# Mutating a minibinder against a Flavobacteriaceae thioredoxin domain

An exposed tryptophan, open backbone groups and a flank rich in arginine and lysine pose a mixed chemical problem: a binder must cover nonpolar surface while accommodating the polar groups around it. This site belongs to a thioredoxin domain-containing protein from a Flavobacteriaceae bacterium, and a 90-residue minibinder faces it with five strands and several loops.

Target sequence: MRRIIIVVPVLLTLISCNSKSKDVQVITIEEFTSTINKTRQKEKPTVYNFWATWCAPCIAEMPLIEQFALKHELNLKFVNVDRKNLWETRVPRMLKKLNLQSEVYLLDKAKRNNWYQAIDENWKAGLPVTLFTGRDKKVLYQGVLEEEDLLEITNKFNEEFIEDY

Starting binder sequence: MTVEEAKEIIKEVFGEKAKNLKFLKSWKLDDLTYFIFELPSGDKVIELAVSEEDNYLEVAVIKNGYVKPLELSEGDEDYEDMLKELIKEV

Folding the sequences together gives this model.
Amino acid sequence: MRRIIIVVPVLLTLISCNSKSKDVQVITIEEFTSTINKTRQKEKPTVYNFWATWCAPCIAEMPLIEQFALKHELNLKFVNVDRKNLWETRVPRMLKKLNLQSEVYLLDKAKRNNWYQAIDENWKAGLPVTLFTGRDKKVLYQGVLEEEDLLEITNKFNEEFIEDY
Amino acid sequence: MTVEEAKEIIKEVFGEKAKNLKFLKSWKLDDLTYFIFELPSGDKVIELAVSEEDNYLEVAVIKNGYVKPLELSEGDEDYEDMLKELIKEV
Repeated sequence: MRRIIIVVPVLLTLISCNSKSKDVQVITIEEFTSTINKTRQKEKPTVYNFWATWCAPCIAEMPLIEQFALKHELNLKFVNVDRKNLWETRVPRMLKKLNLQSEVYLLDKAKRNNWYQAIDENWKAGLPVTLFTGRDKKVLYQGVLEEEDLLEITNKFNEEFIEDY
Repeated sequence: MTVEEAKEIIKEVFGEKAKNLKFLKSWKLDDLTYFIFELPSGDKVIELAVSEEDNYLEVAVIKNGYVKPLELSEGDEDYEDMLKELIKEV
């Protein structure tokens, strides 16, 4: 009687869950304004959606904005404006629950009370706010965005390719 | 926190301007509970965002989906000026 023991090696699956990396970066007001100036010069529009954990309308619209940006090949960045003491607590917990894939900036406001006016002088100190940059344009939208608003603003960025007759 | 407790906090902030609040809804996300009230005019909403874990209260006036906030905390250097501006929204 010969017992043949076939040891089958356990094949470790090399297919890791391809978790979409969410880059979360701290950015100062100065760095952010420099970034806006750069993305304003790009052909592909960059969209900055400003939000905070206390802003229920902001949170409600974020999935729609991300789906729109993905569908229309826009660069989307979420810009968080919560206090610094929430950056290691509530903000990451909420980002995990929201399960969004886009890059996130944590805006360092440097204790400026009117930091929003340093970004755009027409900003009325509220949320949500969405800033569209590209093709030498900068458009500030204040309020909740619907798909129709997103289409209208995005089409405005495309007008330069539609020649006058 | 209860709806009635949330309503009393809002009344303390806005005084007589908030005497006839109508509760619309509340909901939770993570450690935050949001209480949503309507003013009698029907065009303005007041939101209270609460975290008992972080000892956090924030009141906001919402018009046409645009949120103007005020954190109810001792540490806000501009609290009185921000309160004055927020009350004008109501």

Every structure and outcome here reflects how a prediction model sees the interface, and none comes from an experiment. Each design mutates the working design, the best binder so far, and is compared with it.

## D30→S + Y66→E

Binder loop residue D30 forms a salt bridge with target R93 and touches K97. Y66, on binder strand 5, lies against target K124, G126, L127, V129, Q142 and G143, hydrogen bonding to Q142 and the G126 backbone. The pair is predicted to be tolerated, with no clear change, and is not kept. S30 meets target M94, while E66 only grazes the tyrosine's site. A new salt bridge from binder D54 to target R93 may offset some of the loss.

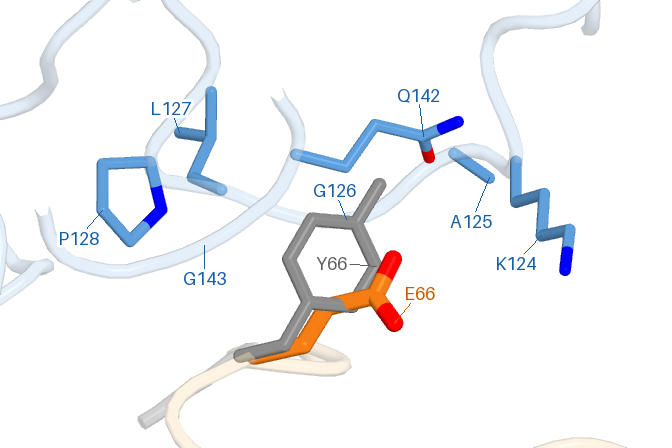
Y66→E beside target K124, G126, L127 and Q142, with the old side chain gray, the new one orange and target residues blue. These views use one predicted model apiece and draw its polar contacts as dashes; a bond that most other predictions lack is treated as absent in the text.

## E58→R + V67→A

E58, on strand 4, hydrogen bonds to target W54. V67, on strand 5, contacts target W54, C55 and P57 and pairs backbones with L127. The modelled interaction gets much stronger, and both mutations enter the working design. Both residues still touch W54 and the backbone bond survives, although R58 nears the like charge of target R83. Binder A60 now reaches W54, and binder E74 pairs with R83. The smaller alanine may let the sheet settle closer, but neither mutation is tested alone.

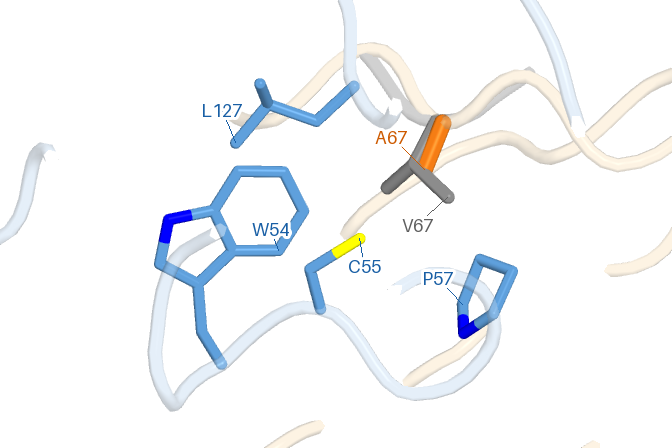
V67→A among target W54, C55, P57 and L127.

## E47→V + A67→L

E47, on strand 3, hydrogen bonds to the backbone of target A56, while A67 sits against target W54 and L127. The calculation strongly disfavors the pair and finds no reliable placement for the binder. Valine cannot make that side-chain hydrogen bond, and leucine may crowd the backbone pairing.

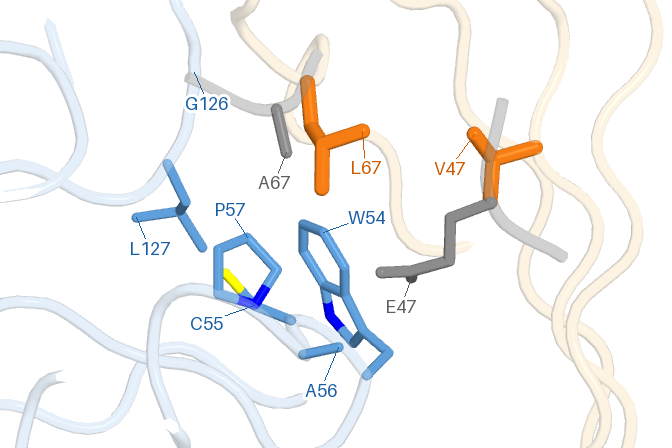
E47→V + A67→L near target W54, A56, P57 and L127.

## D30→R + G65→L

D30 pairs with target R93, and loop residue G65 skims target P57, L127, P128, G143 and V144. These mutations are predicted to be severely damaging, leaving the binding mode uncertain. Arginine may be repelled by target R93 and K97, and leucine may not fit the glycine's loop.

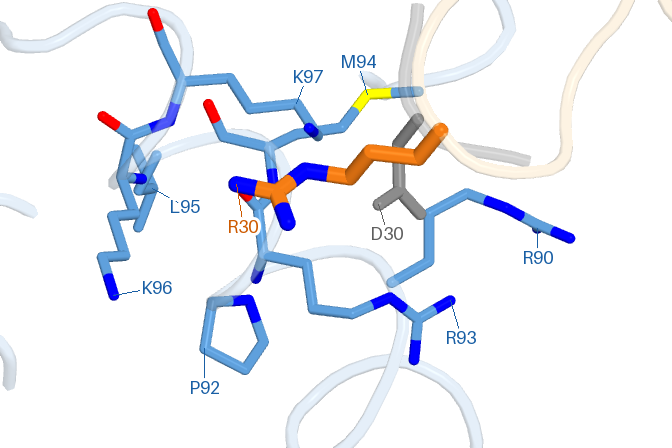
D30→R, overlaid on the earlier design's pose, near target R90, R93 and K97.

## P69→W + E71→D

On strand 5, P69 rests on target W54 and E71 forms a salt bridge with target R83. The modelled interaction gets much weaker. W69 additionally reaches target W115, A125, G126 and L127, but the binder shifts, losing D30's packing and E47's hydrogen bond. D71 touches R83 without the bridge. The indole's bulk and the shorter acid could both contribute.

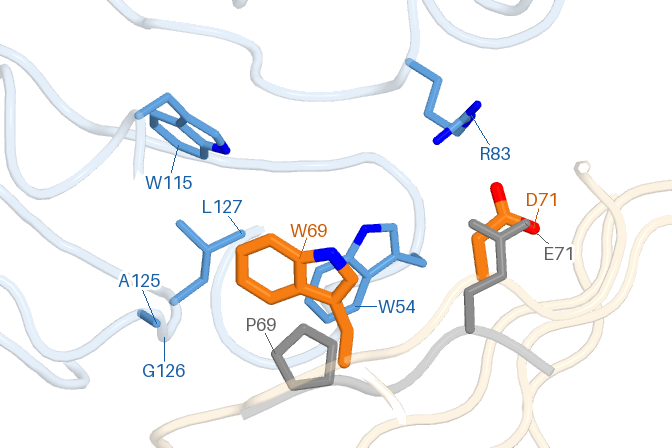
P69→W + E71→D with target W54, R83, W115 and L127.

## Y56→N + R58→S

Both strand 4 residues contact target W54, and Y56 also meets target R90. This design is heavily disfavored by the calculation. Neither replacement keeps a consistent target contact, and R90 trades its salt bridge with binder D31 for one with binder E53. Two small polar side chains probably leave W54 poorly covered.

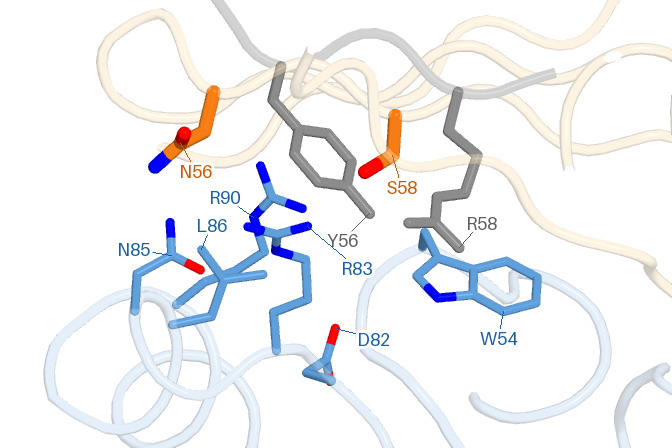
Y56→N + R58→S facing target W54, R83, L86 and R90.

## A49→Y + N64→R

A49, on strand 3, lies against target W54, while loop residue N64 brushes target G143 and V144. The pair is predicted to be very damaging, and no dependable complex emerges. Tyrosine may be too large for the space beside W54, though the arginine could also be responsible.

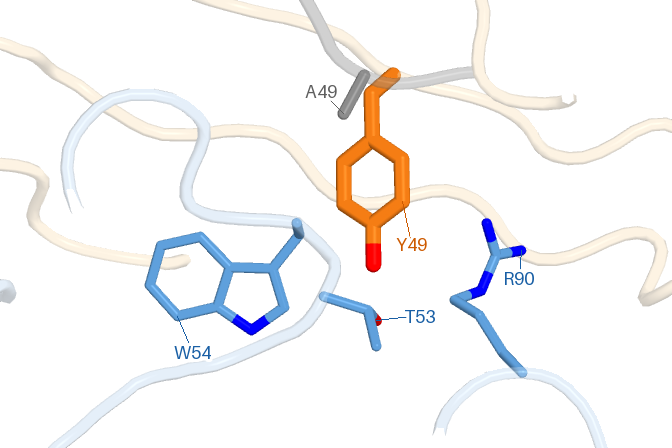
A49→Y beside target T53, W54 and R90.

## Y66→L

Y66 spans the target surface around G126 and Q142, hydrogen bonding to both. With leucine, the modelled interaction gets weaker. L66 still touches target G126, L127 and Q142 but makes neither hydrogen bond. The ring and hydroxyl thus appear useful here, although the tolerance of glutamate alongside D30→S suggests that their value depends on the surrounding sequence.

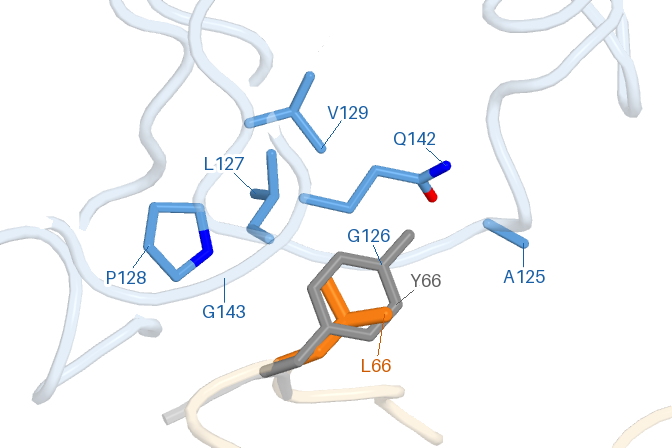
Y66→L against target G126, L127, V129 and Q142.

## L29→M + D31→Y

L29, on strand 1, contacts target I59, M94, K97 and L98, and loop residue D31 forms salt bridges with target R90 and R93. The pair is predicted to be advantageous and joins the working design. M29 keeps the leucine's partners. Y31 hydrogen bonds to target T53 and lies against T53, L86, R90 and M94, while binder E53 picks up a bridge to R90. The tyrosine's broader packing plausibly outweighs the lost charge, but methionine may share the credit.

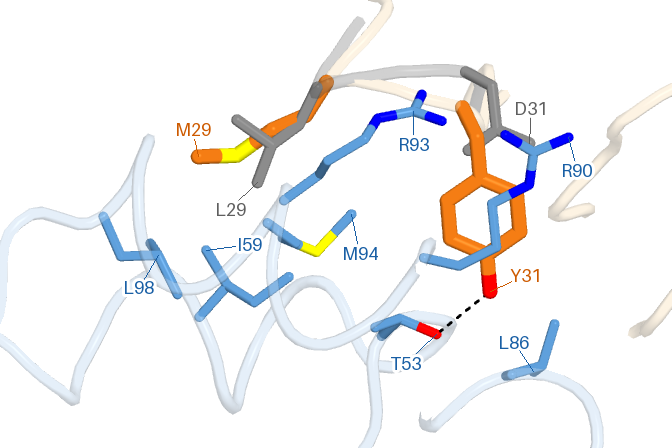
L29→M + D31→Y among target T53, I59, L86, R90 and M94.

## E74→D

Loop residue E74 leans on target R83 and forms a salt bridge with it. Shortening it is strongly disfavored by the calculation, and the binder's position becomes uncertain. Because the charge is unchanged, the glutamate's extra reach may be what matters.

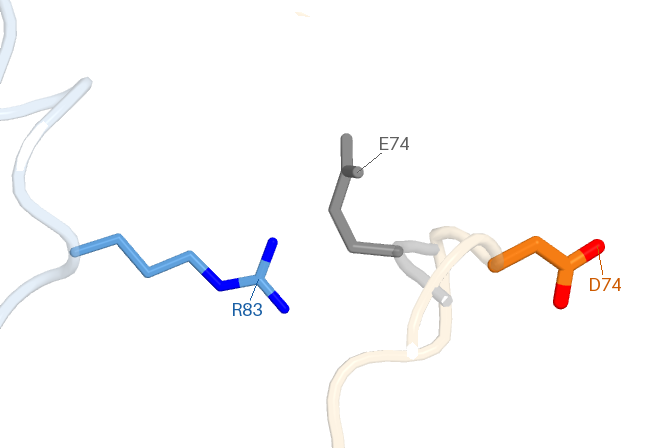
E74→D next to target R83.

## A49→V + P69→E

A49 and P69 both border target W54. The modelled interaction gets far weaker. Both replacements still touch W54, but binder Y31 loses target T53, and binder R58 again approaches target R83. A branched side chain or a carboxylate against the indole may disturb the wider fit.

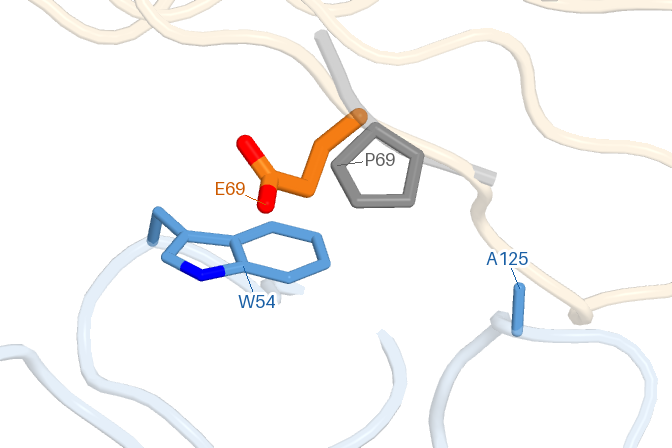
P69→E near target W54 and A125.

## Y56→R + E74→L

Y56 now contacts target W54 and R83, and E74 pairs with that same arginine. The combination is predicted to be highly damaging, with no trustworthy bound arrangement. Adding a positive charge while removing a negative one probably makes the binder less hospitable to R83.

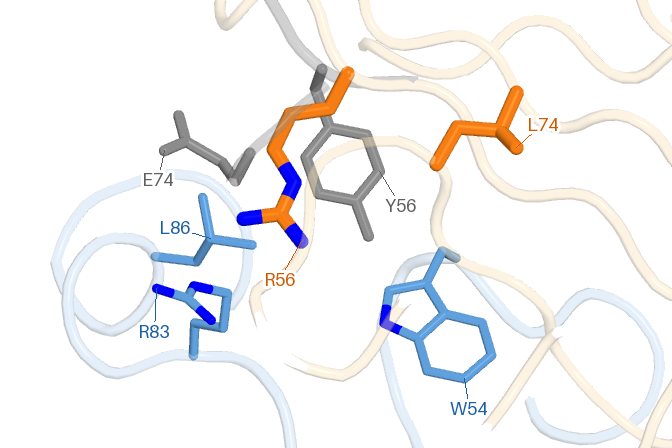
Y56→R + E74→L with target W54, R83 and L86.

## M29→W + G65→R

M29 occupies the patch formed by target I59, M94, K97 and L98, while G65 lightly meets the region around target V144. The calculation disfavors this design. The binder moves, with W29 on target A56 and I59 and R65 on V144. Despite some new contacts, binder W27 loses A56 and binder Y31 loses target L86. Added bulk at either position may force the shift.

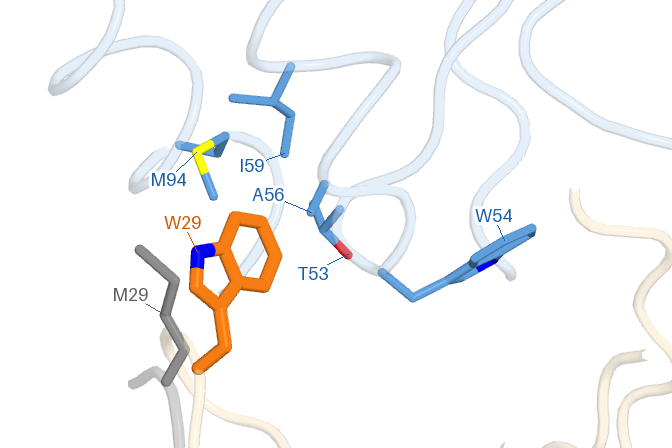
M29→W, with the old binder overlaid on the new pose, near target A56, I59 and M94.

## E53→Y

Loop residue E53 makes a salt bridge with target R90. The modelled interaction gets much weaker with tyrosine, and the complex is poorly defined. Since binder position 31 is no longer acidic, this carboxylate may have become important for balancing R90.

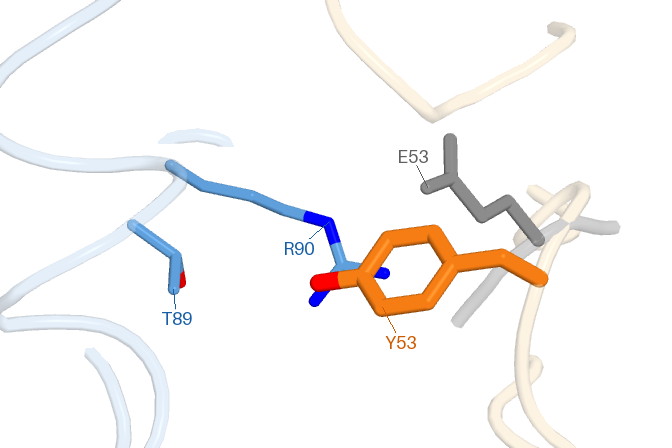
E53→Y beside target T89 and R90.

## D54→N + E74→I

Binder loop residues D54 and E74 pair with target R90 and R83, respectively. Neutralizing both is predicted to be severely damaging, and the binder cannot be placed with confidence. Lost charge pairing is a likely cause, though the share due to D54 is unknown.

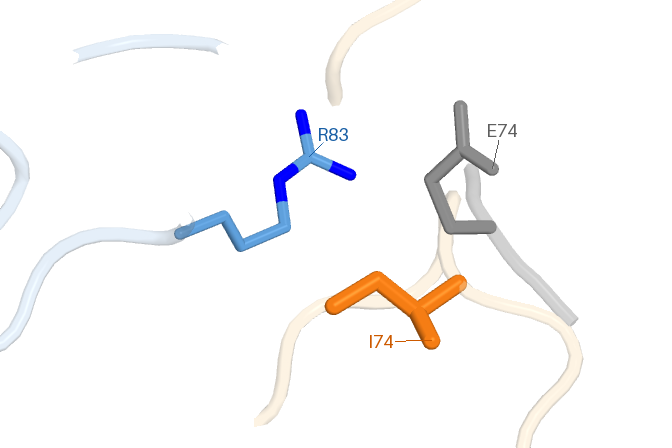
E74→I, overlaid on the earlier design's pose, beside target R83.

## Y66→V + D76→R

Y66 hydrogen bonds to target G126 and Q142, whereas binder loop residue D76 has no persistent target partner. The pair is sharply disfavored by the calculation, and its geometry is unresolved. Valine lacks the tyrosine's reach and hydroxyl; the contacts do not explain any effect of R76.

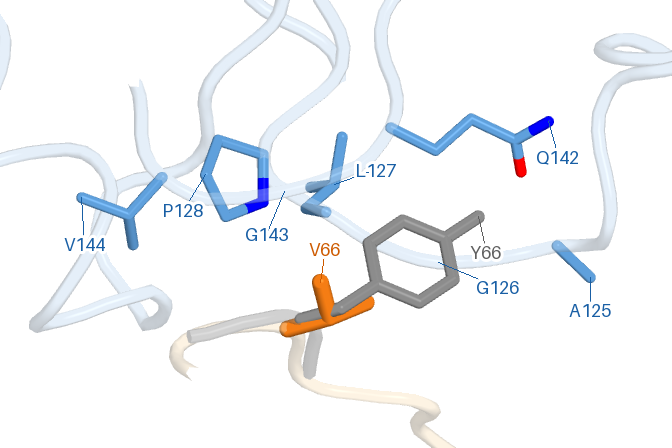
Y66→V near target G126, L127, Q142 and G143.

## Y66→H + D78→N

Y66 covers target G126, L127, Q142 and G143, and binder loop residue D78 hydrogen bonds to target N113. The modelled interaction gets far weaker, without a convincing docked position. Histidine may be too short to reproduce the tyrosine's bonds, and asparagine may be a poorer partner for N113.

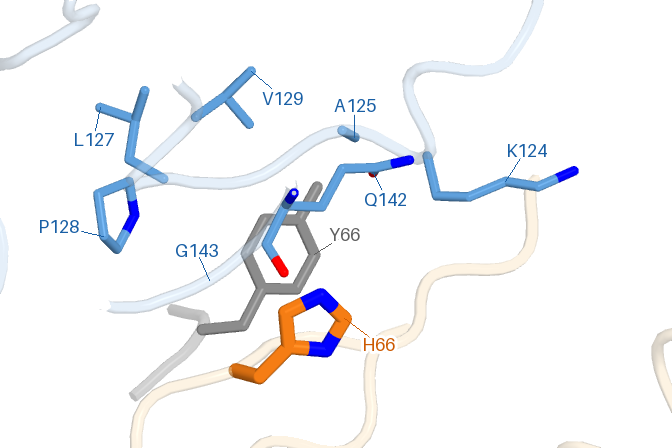
Y66→H among target K124, L127, Q142 and G143.

## R58→I

R58 lies against target W54 from strand 4. Isoleucine is predicted to be advantageous and is carried forward. I58 keeps the W54 contact, while binder Y56 leaves W54 for target L86. Binder D30 gains target M94, and binder M29 loses target I59. A nonpolar, β-branched residue probably suits both the strand and the neighboring indole better than a flexible, charged one.

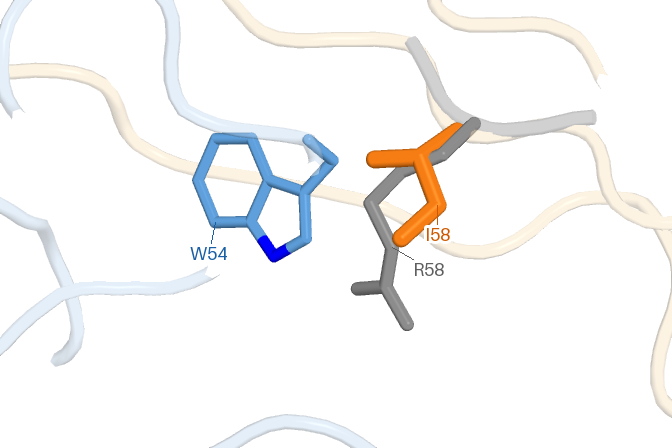
R58→I against target W54.

## The final design and what the target wants

The best design carries L29→M + D31→Y + E58→I + V67→A. The calculation favors it greatly over the start and models its interface with confidence.

Final binder sequence: MTVEEAKEIIKEVFGEKAKNLKFLKSWKMDYLTYFIFELPSGDKVIELAVSEEDNYLIVAVIKNGYAKPLELSEGDEDYEDMLKELIKEV

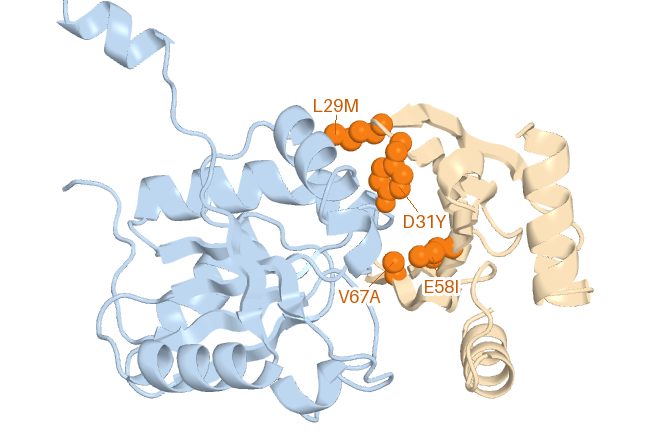
The final complex, with the target pale blue, the binder pale orange and side chains that differ from the start as orange spheres.

The predictions favor a close, nonpolar enclosure for target W54, built from binder L32, Y34, A49, I58, A67 and P69. Isoleucine is preferred to arginine at 58. Compact residues appear best at 49, 67 and 69, although that evidence comes from paired mutations. Around this core, binder Y34, E47 and A67 hydrogen bond to the target backbone at T53, A56 and L127, respectively.

At the edges, the favored designs use tyrosines that both pack and hydrogen bond: binder Y31 at target T53, and binder Y66 at target G126 and Q142. Binder M29 supplies a flexible nonpolar chain for target M94 and L98. The basic flank is best met by acids, with binder D30 facing target R93, binder E53 and D54 facing target R90, and binder E71 and E74 facing target R83. Single mutations support glutamate at 53 and 74 most directly.

The predictions argue against shortening or neutralizing those two glutamates, putting small polar residues at both 56 and 58, and adding bulk that displaces the binder, even when the larger side chain gains contacts of its own.